Engineer: The target is a single-stranded DNA endonuclease from Alphaproteobacteria.

Target sequence: MDLILPEQASRLRTQFEDESVDQPPLVKLFCPWGAGTWLLSGLTEDDALGLGLCDLGLGFPELGYVSLDELRRIKGPFGLTIERDLSFEALTTLTVYAEAARMAEGVVEDRASLEAAFARLERRAKEDRRVLKARML

Starting binder sequence: GPEEREQFAEELEEALHQMVDRYFDQLRLYFHKEADKGENAEELKAEIDADLDARKKIFEELVVEKIKALREAFAAAN

The two are predicted to dock like this:
Amino acid sequence: MDLILPEQASRLRTQFEDESVDQPPLVKLFCPWGAGTWLLSGLTEDDALGLGLCDLGLGFPELGYVSLDELRRIKGPFGLTIERDLSFEALTTLTVYAEAARMAEGVVEDRASLEAAFARLERRAKEDRRVLKARML
Amino acid sequence: GPEEREQFAEELEEALHQMVDRYFDQLRLYFHKEADKGENAEELKAEIDADLDARKKIFEELVVEKIKALREAFAAAN
Repeated sequence: MDLILPEQASRLRTQFEDESVDQPPLVKLFCPWGAGTWLLSGLTEDDALGLGLCDLGLGFPELGYVSLDELRRIKGPFGLTIERDLSFEALTTLTVYAEAARMAEGVVEDRASLEAAFARLERRAKEDRRVLKARML
Repeated sequence: GPEEREQFAEELEEALHQMVDRYFDQLRLYFHKEADKGENAEELKAEIDADLDARKKIFEELVVEKIKALREAFAAAN
């Protein structure tokens, strides 16, 4: 299975270069064994590092980087490998997903969790967005 | 059965260690390349390595705790 389609990669690279926008994730990767989820909103140009919300299944989801080549080499139980979620459509921006994941200690995708995270971010004002943006780097 | 559950736990532990190792190795590679673009690269790399080594140790401990909890759950289910 291709982890990222060529058209998705092009969009991810474009999103990565536009720092003025809180981008939605475009691709979700996951471990079929339940211990890892990545929501990618960017891709570095020449080394295939994905940028996004990284959840290794250890209770500490964080914005960060991941090598697609390294993900391709990971083998799970019973010979399972990391897969692309073919049904994924973002409901909101990466910053809201990251806040929801911090609150839940793992990636969540349900509307109620995302709405709660959005409301929390609105209350915390612009300074928190500057801090969150700095931690993405 | 119990043997299959233990095989799963062992394979999951190996997969989680691989995921942690690869994650931090790629972060180190990325930040070292960025540091090389500026001046004082060696000082910045040392700070990067110290930060990544400390966080990696935390993640390794979380792997141990996750697998321990899984094995305890398997024992309770028997």

Analyst: Every structure and binding effect discussed here is computed rather than measured.

Engineer: The binder's Glu11 touches target Pro77 and hydrogen-bonds to the backbone of target Phe78. Would Glu11Trp be a gain or a loss for binding?

Analyst: A predicted loss. The candidate cannot be placed reliably on the target, so I can only suggest that tryptophan is too bulky beside this loop.

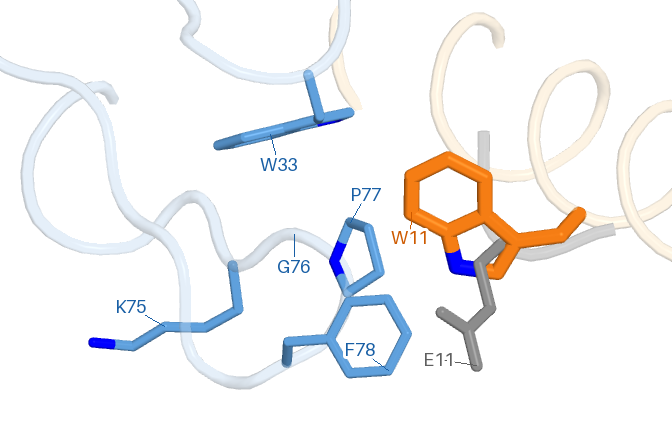
Glu11Trp, with the old side chain gray, the new one orange, and target residues including Pro77 and Phe78 blue. Throughout, dashed lines are the polar contacts of just the one model drawn; only those that persist from model to model count as bonds in the text.

Engineer: Is Glu11Pro with Leu27Gly a gain or a loss, in your view? Glu11 holds that same loop, while binder Leu27 has no consistent partner.

Analyst: Seemingly a loss, again with no dependable predicted placement. Proline and glycine could both destabilize the binder's first helix, but neither can be singled out.

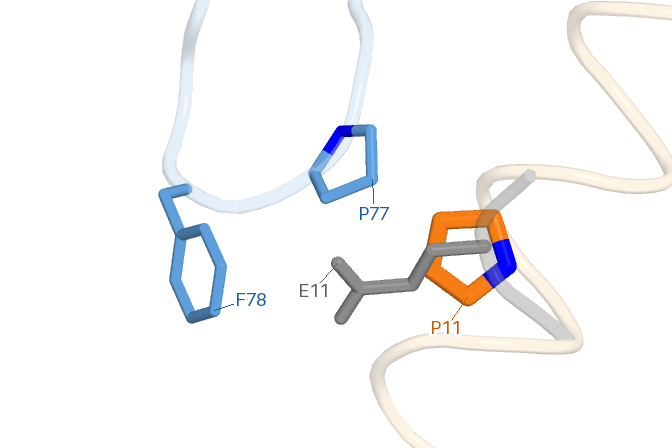
Glu11Pro beside target Pro77 and Phe78.

Engineer: Arg55, in the binder's second helix, forms a salt bridge with target Glu62. How would Arg55Met change engagement?

Analyst: It greatly weakens predicted engagement and leaves the binding arrangement uncertain. The starting design, still the incumbent, may depend heavily on that charge pair.

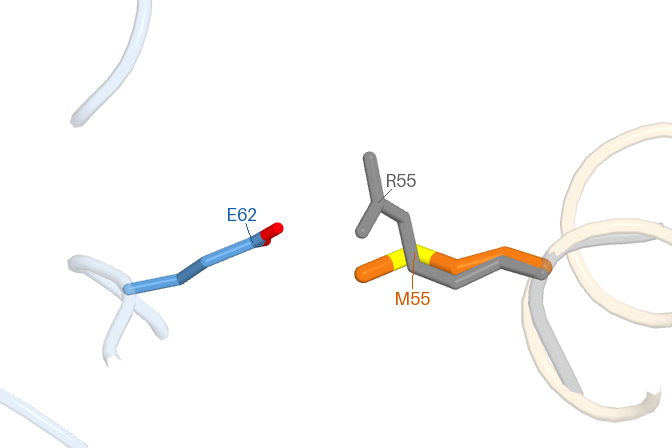
Arg55Met overlaid on the earlier design's pose, beside target Glu62.

Engineer: Binder Arg22 touches target Ile74 and forms a salt bridge with Glu70, while binder Leu62 meets target Leu58 and Phe60. With only Arg22Asn and Leu62Ala, would binding remain the same?

Analyst: No, it is predicted to increase, making this the incumbent. Asn22 keeps contact with Glu70, Ala62 keeps Leu58, and binder Ile58 now reaches Phe60. Removing a positive charge near target Arg73 may help, though the two changes cannot be separated.

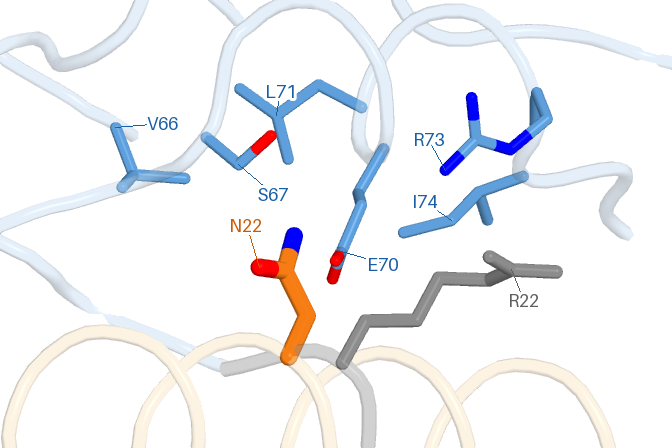
Arg22Asn among target Glu70, Arg73 and Ile74.

Engineer: Binder Tyr30 touches and hydrogen-bonds to target Tyr65, and Arg55 still pairs with target Glu62. What is the impact of Tyr30Phe with Arg55His?

Analyst: Negative, the prediction suggests. Phe30 keeps the contact without the hydrogen bond, and His55 replaces the salt bridge with a hydrogen bond. Either could account for the drop.

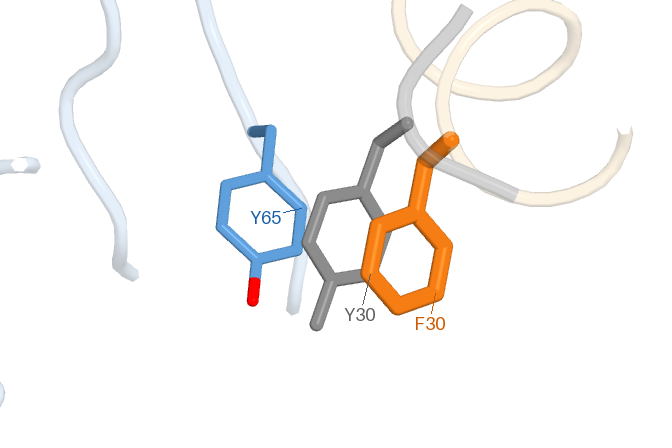
Tyr30Phe beside target Tyr65.

Engineer: Binder Met19 nestles among target Cys31, Trp38, Leu56 and Ile74. Would Met19Leu be a gain or a loss?

Analyst: A computed loss. Leu19 retains only Trp38 and Ile74. Its shorter, branched side chain probably cannot span this hydrophobic pocket as flexible methionine does.

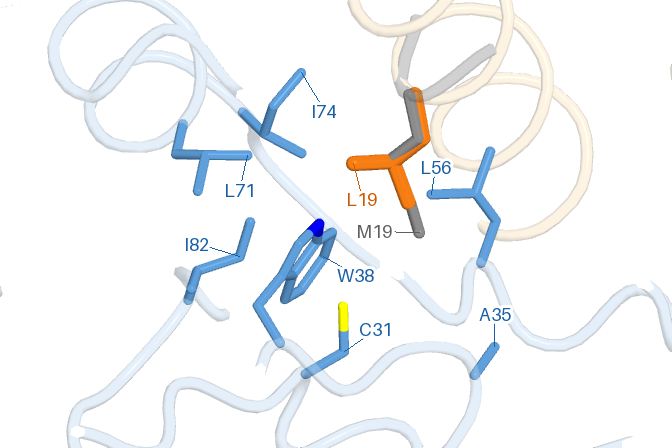
Met19Leu among target Cys31, Trp38, Leu56 and Ile74.

Engineer: Binder Leu27 now just grazes target Gly64 and Tyr65. Do you see Leu27Asn as a gain or a loss?

Analyst: A large predicted gain, and it becomes the incumbent. Asn27 rests against Tyr65 and hydrogen-bonds to its backbone. Binder Gln7, Gln18 and Tyr23 also gain contacts with target Phe78, Ile74 and Glu62, respectively. The amide likely satisfies an exposed backbone group on the target strand, which leucine cannot do.

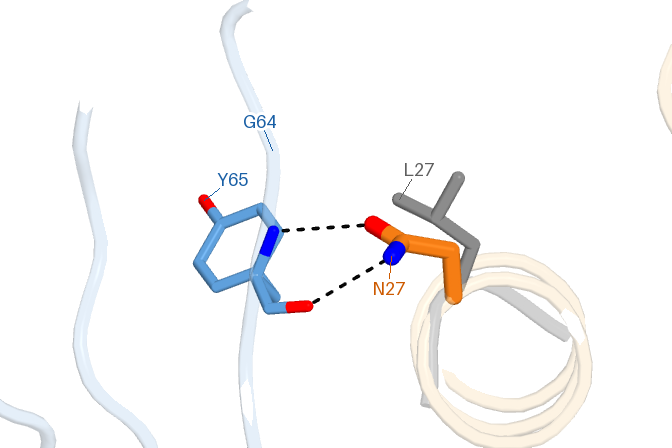
Leu27Asn beside target Gly64 and Tyr65.

Engineer: Binder Gln26 lies against target Leu49 and Ser67. How would Gln26Met change engagement?

Analyst: It leaves modelled engagement about the same, so the incumbent stays. Methionine meets the same residues, suggesting that a greasier chain of similar length adds little.

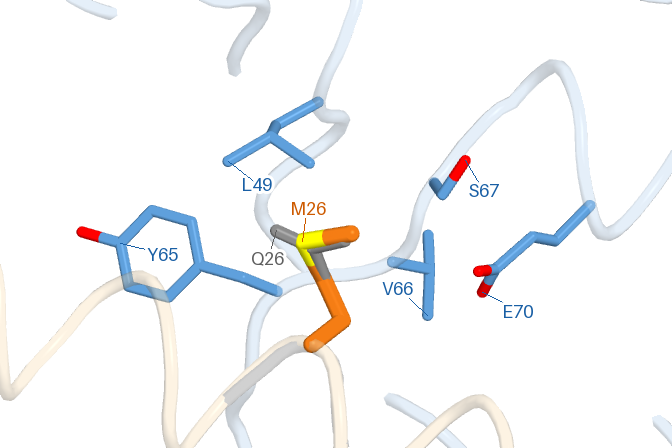
Gln26Met near target Leu49 and Ser67.

Engineer: If Gln26Ser were instead the only difference at that site, would binding remain the same?

Analyst: No, predicted binding increases, and this candidate takes over. Ser26 touches target Tyr65 and Val66 and hydrogen-bonds to the Ser67 backbone, as binder Asn22 now does too. Binder Tyr30 gains target Phe16, although binder Gln7 loses Phe78 and binder Tyr23 loses Leu56 and Val66. A small polar residue probably lets the helix settle closer to the strand.

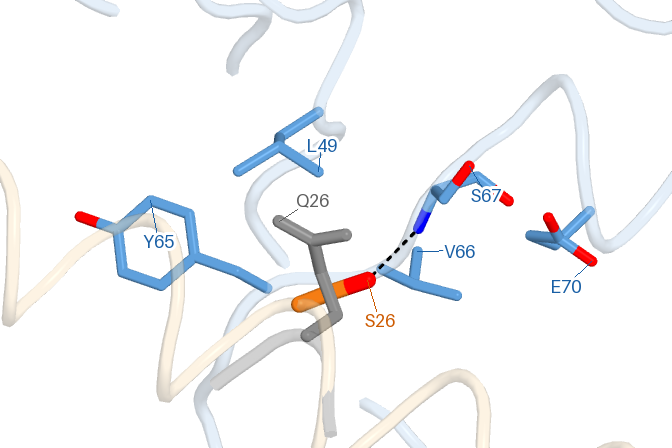
Gln26Ser near target Tyr65, Val66 and Ser67.

Engineer: Binder Glu11 still holds target Pro77 and the Phe78 backbone. How would you describe the impact of Glu11Met?

Analyst: Negligible in the prediction, so Glu11 stays. Met11 lies along target Gly76 and Pro77, perhaps making up for the missing hydrogen bond.

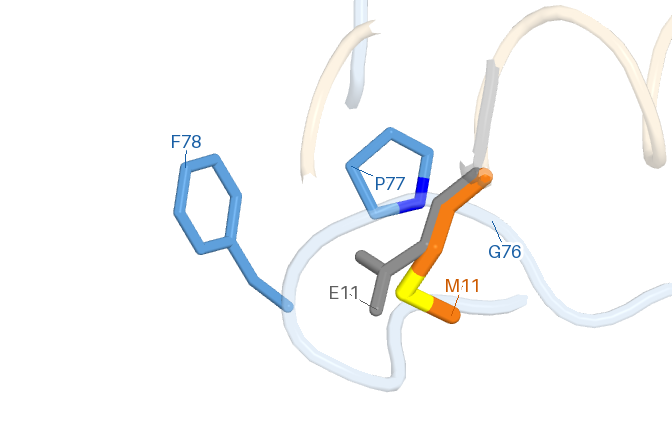
Glu11Met beside target Gly76, Pro77 and Phe78.

Engineer: Binder Gln18 leans on target Ile74. Would Gln18Arg be a gain or a loss?

Analyst: Neither one, as modelled, and it is not kept. Arg18 also touches Ile74, and its charge apparently finds no partner.

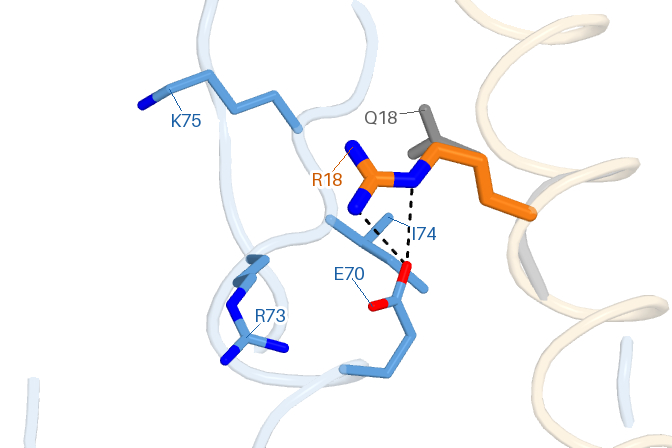
Gln18Arg near target Glu70, Arg73 and Ile74.

Engineer: Back at binder Glu11, with its hold on target Pro77 and Phe78, is Glu11Phe a gain or a loss?

Analyst: Seemingly a wash for predicted binding, so the incumbent stands. Like methionine, Phe11 meets target Gly76 and Pro77 without the hydrogen bond, which appears dispensable here.

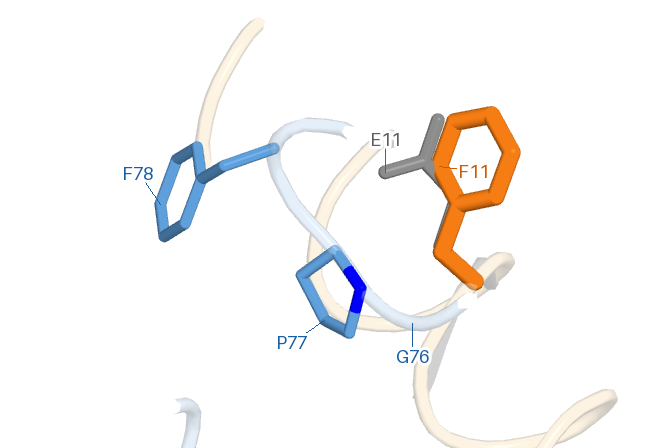
Glu11Phe beside target Gly76, Pro77 and Phe78.

Engineer: Binder Arg55 retains its salt bridge to target Glu62. How would Arg55Met change engagement in this incumbent?

Analyst: It leaves predicted engagement essentially unchanged, and Arg55 stays. Met55 touches Glu62, while binder Tyr23 loses its contact and hydrogen bond there, and binder Phe59 loses target Leu58. The same change is very costly in the starting design, so the added backbone hydrogen bonds may reduce reliance on this bridge.

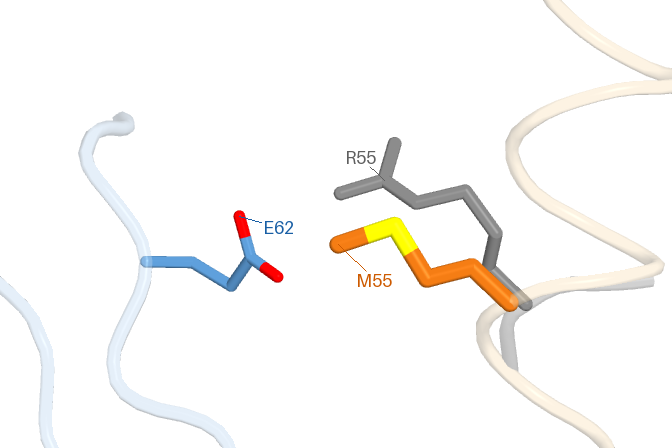
Arg55Met beside target Glu62.

Engineer: Binder Phe8 sits against target Pro77 and Phe78. With Phe8Tyr alone, would binding remain the same?

Analyst: Yes, it is expected to stay about level, so Phe8 remains. Tyr8 keeps those contacts and hydrogen-bonds to the target's Trp33 backbone. That bond may only repay the cost of taking the hydroxyl out of water.

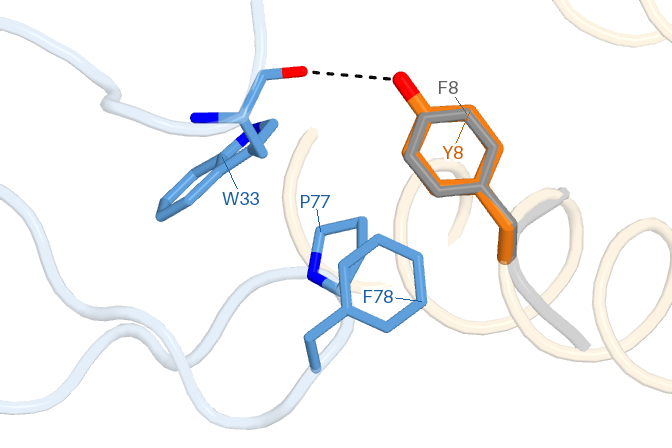
Phe8Tyr near target Trp33, Pro77 and Phe78.

Engineer: Binder Asn22 touches target Ser67 and Glu70 and bonds to the Ser67 backbone, while binder Ala62 meets target Leu58. What is the impact of Asn22Ile with Ala62Gly?

Analyst: Most likely negligible, as computed, and neither is kept. Ile22 touches target Glu70 and Ile74 without that bond, and Gly62 only brushes Leu58 and Phe60. Binder Lys66 gains Leu58, but binder Gln18 and Met19 lose Ile74, and Ser26 loses target Tyr65. These shifts may cancel.

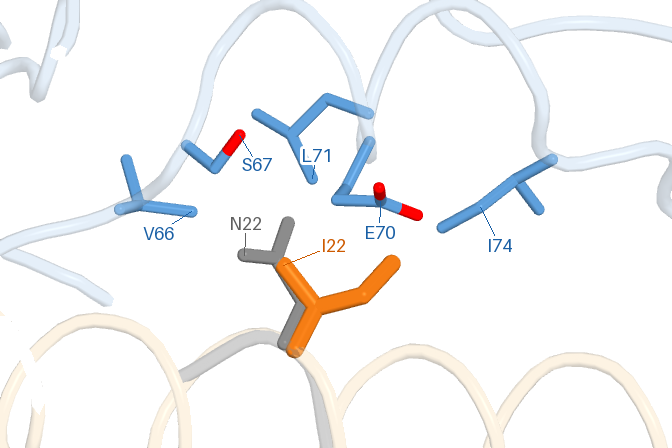
Asn22Ile near target Ser67, Glu70 and Ile74.

Engineer: Binder Tyr30 contacts target Phe16, Thr44 and Tyr65, hydrogen-bonding to the last. Would Tyr30Arg be a gain or a loss?

Analyst: Neither, by prediction, so Tyr30 stays. Arg30 gives up Thr44 and the hydrogen bond but keeps Phe16 and Tyr65. Its long chain and flat end may cover those rings adequately.

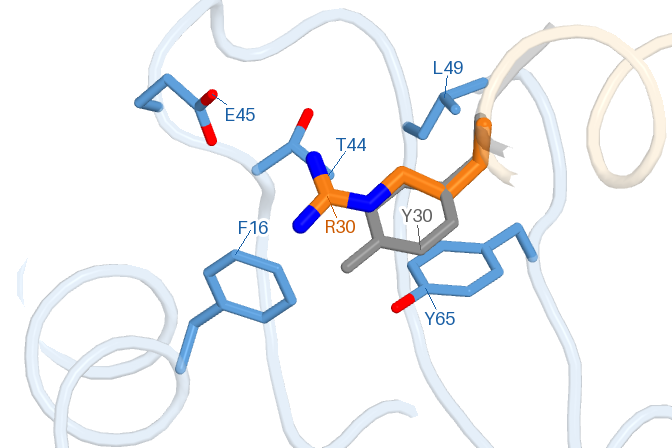
Tyr30Arg near target Phe16, Thr44 and Tyr65.

Engineer: Glu11Gln removes the charge from the binder residue holding target Pro77 and Phe78. A gain or a loss, in your view?

Analyst: Seemingly neither in the modelled complex, and it is not adopted. Gln11 preserves both the contact and the backbone hydrogen bond, so the charge probably matters little.

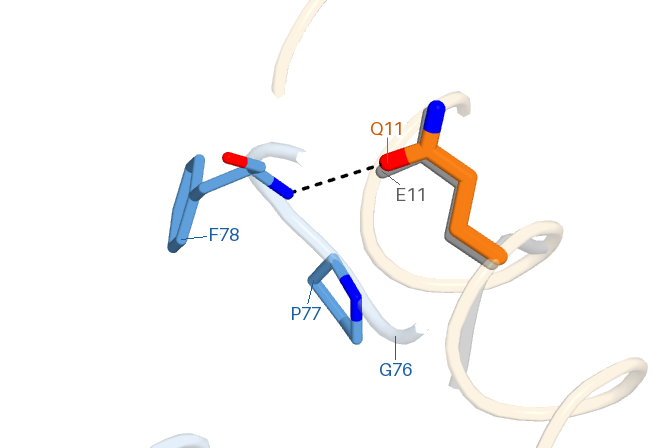
Glu11Gln beside target Gly76, Pro77 and Phe78.

Engineer: Which candidate is best overall?

Analyst: The one carrying Arg22Asn, Gln26Ser, Leu27Asn and Leu62Ala. It is predicted to bind far better than the start, with a confidently modelled interface.

Final binder sequence: GPEEREQFAEELEEALHQMVDNYFDSNRLYFHKEADKGENAEELKAEIDADLDARKKIFEEAVVEKIKALREAFAAAN

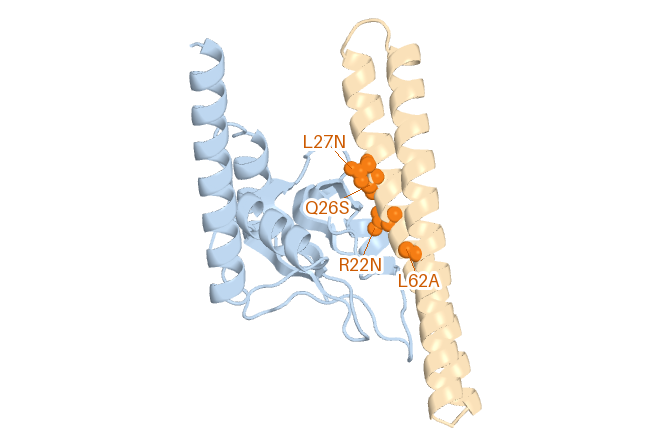
The whole final complex, with the target pale blue, the binder pale orange, and side chains that differ from the start as orange spheres.

Engineer: What does this target want from a binder?

Analyst: The predictions favor short polar side chains that hydrogen-bond to the target's strand backbone: Asn27 to Tyr65 above all, then Ser26 to Ser67. Binder Asn22 joins in, though its own contribution is not isolated.

They also favor long, flexible Met19 in the target pocket around Trp38. Binder Phe59, Ala62 and Val63 cover the hydrophobic loop around target Leu58, and aromatic Phe8 covers target Pro77 and Phe78. Arg55 pairs with target Glu62, which seems to matter most when the rest of the interface is predicted to be weak.

Binder positions 8, 11, 18 and 30 accept some substitutions without predicted benefit, so an extra hydrogen bond or a greasier contact is no guarantee of a gain. The predictions discourage leucine at 19 or 27, long side chains at 26 and, at least in the starting design, tryptophan at 11. Less certainly, because they come from paired changes, they also argue against helix breakers in the first helix and a positive charge at 22, close to target Arg73.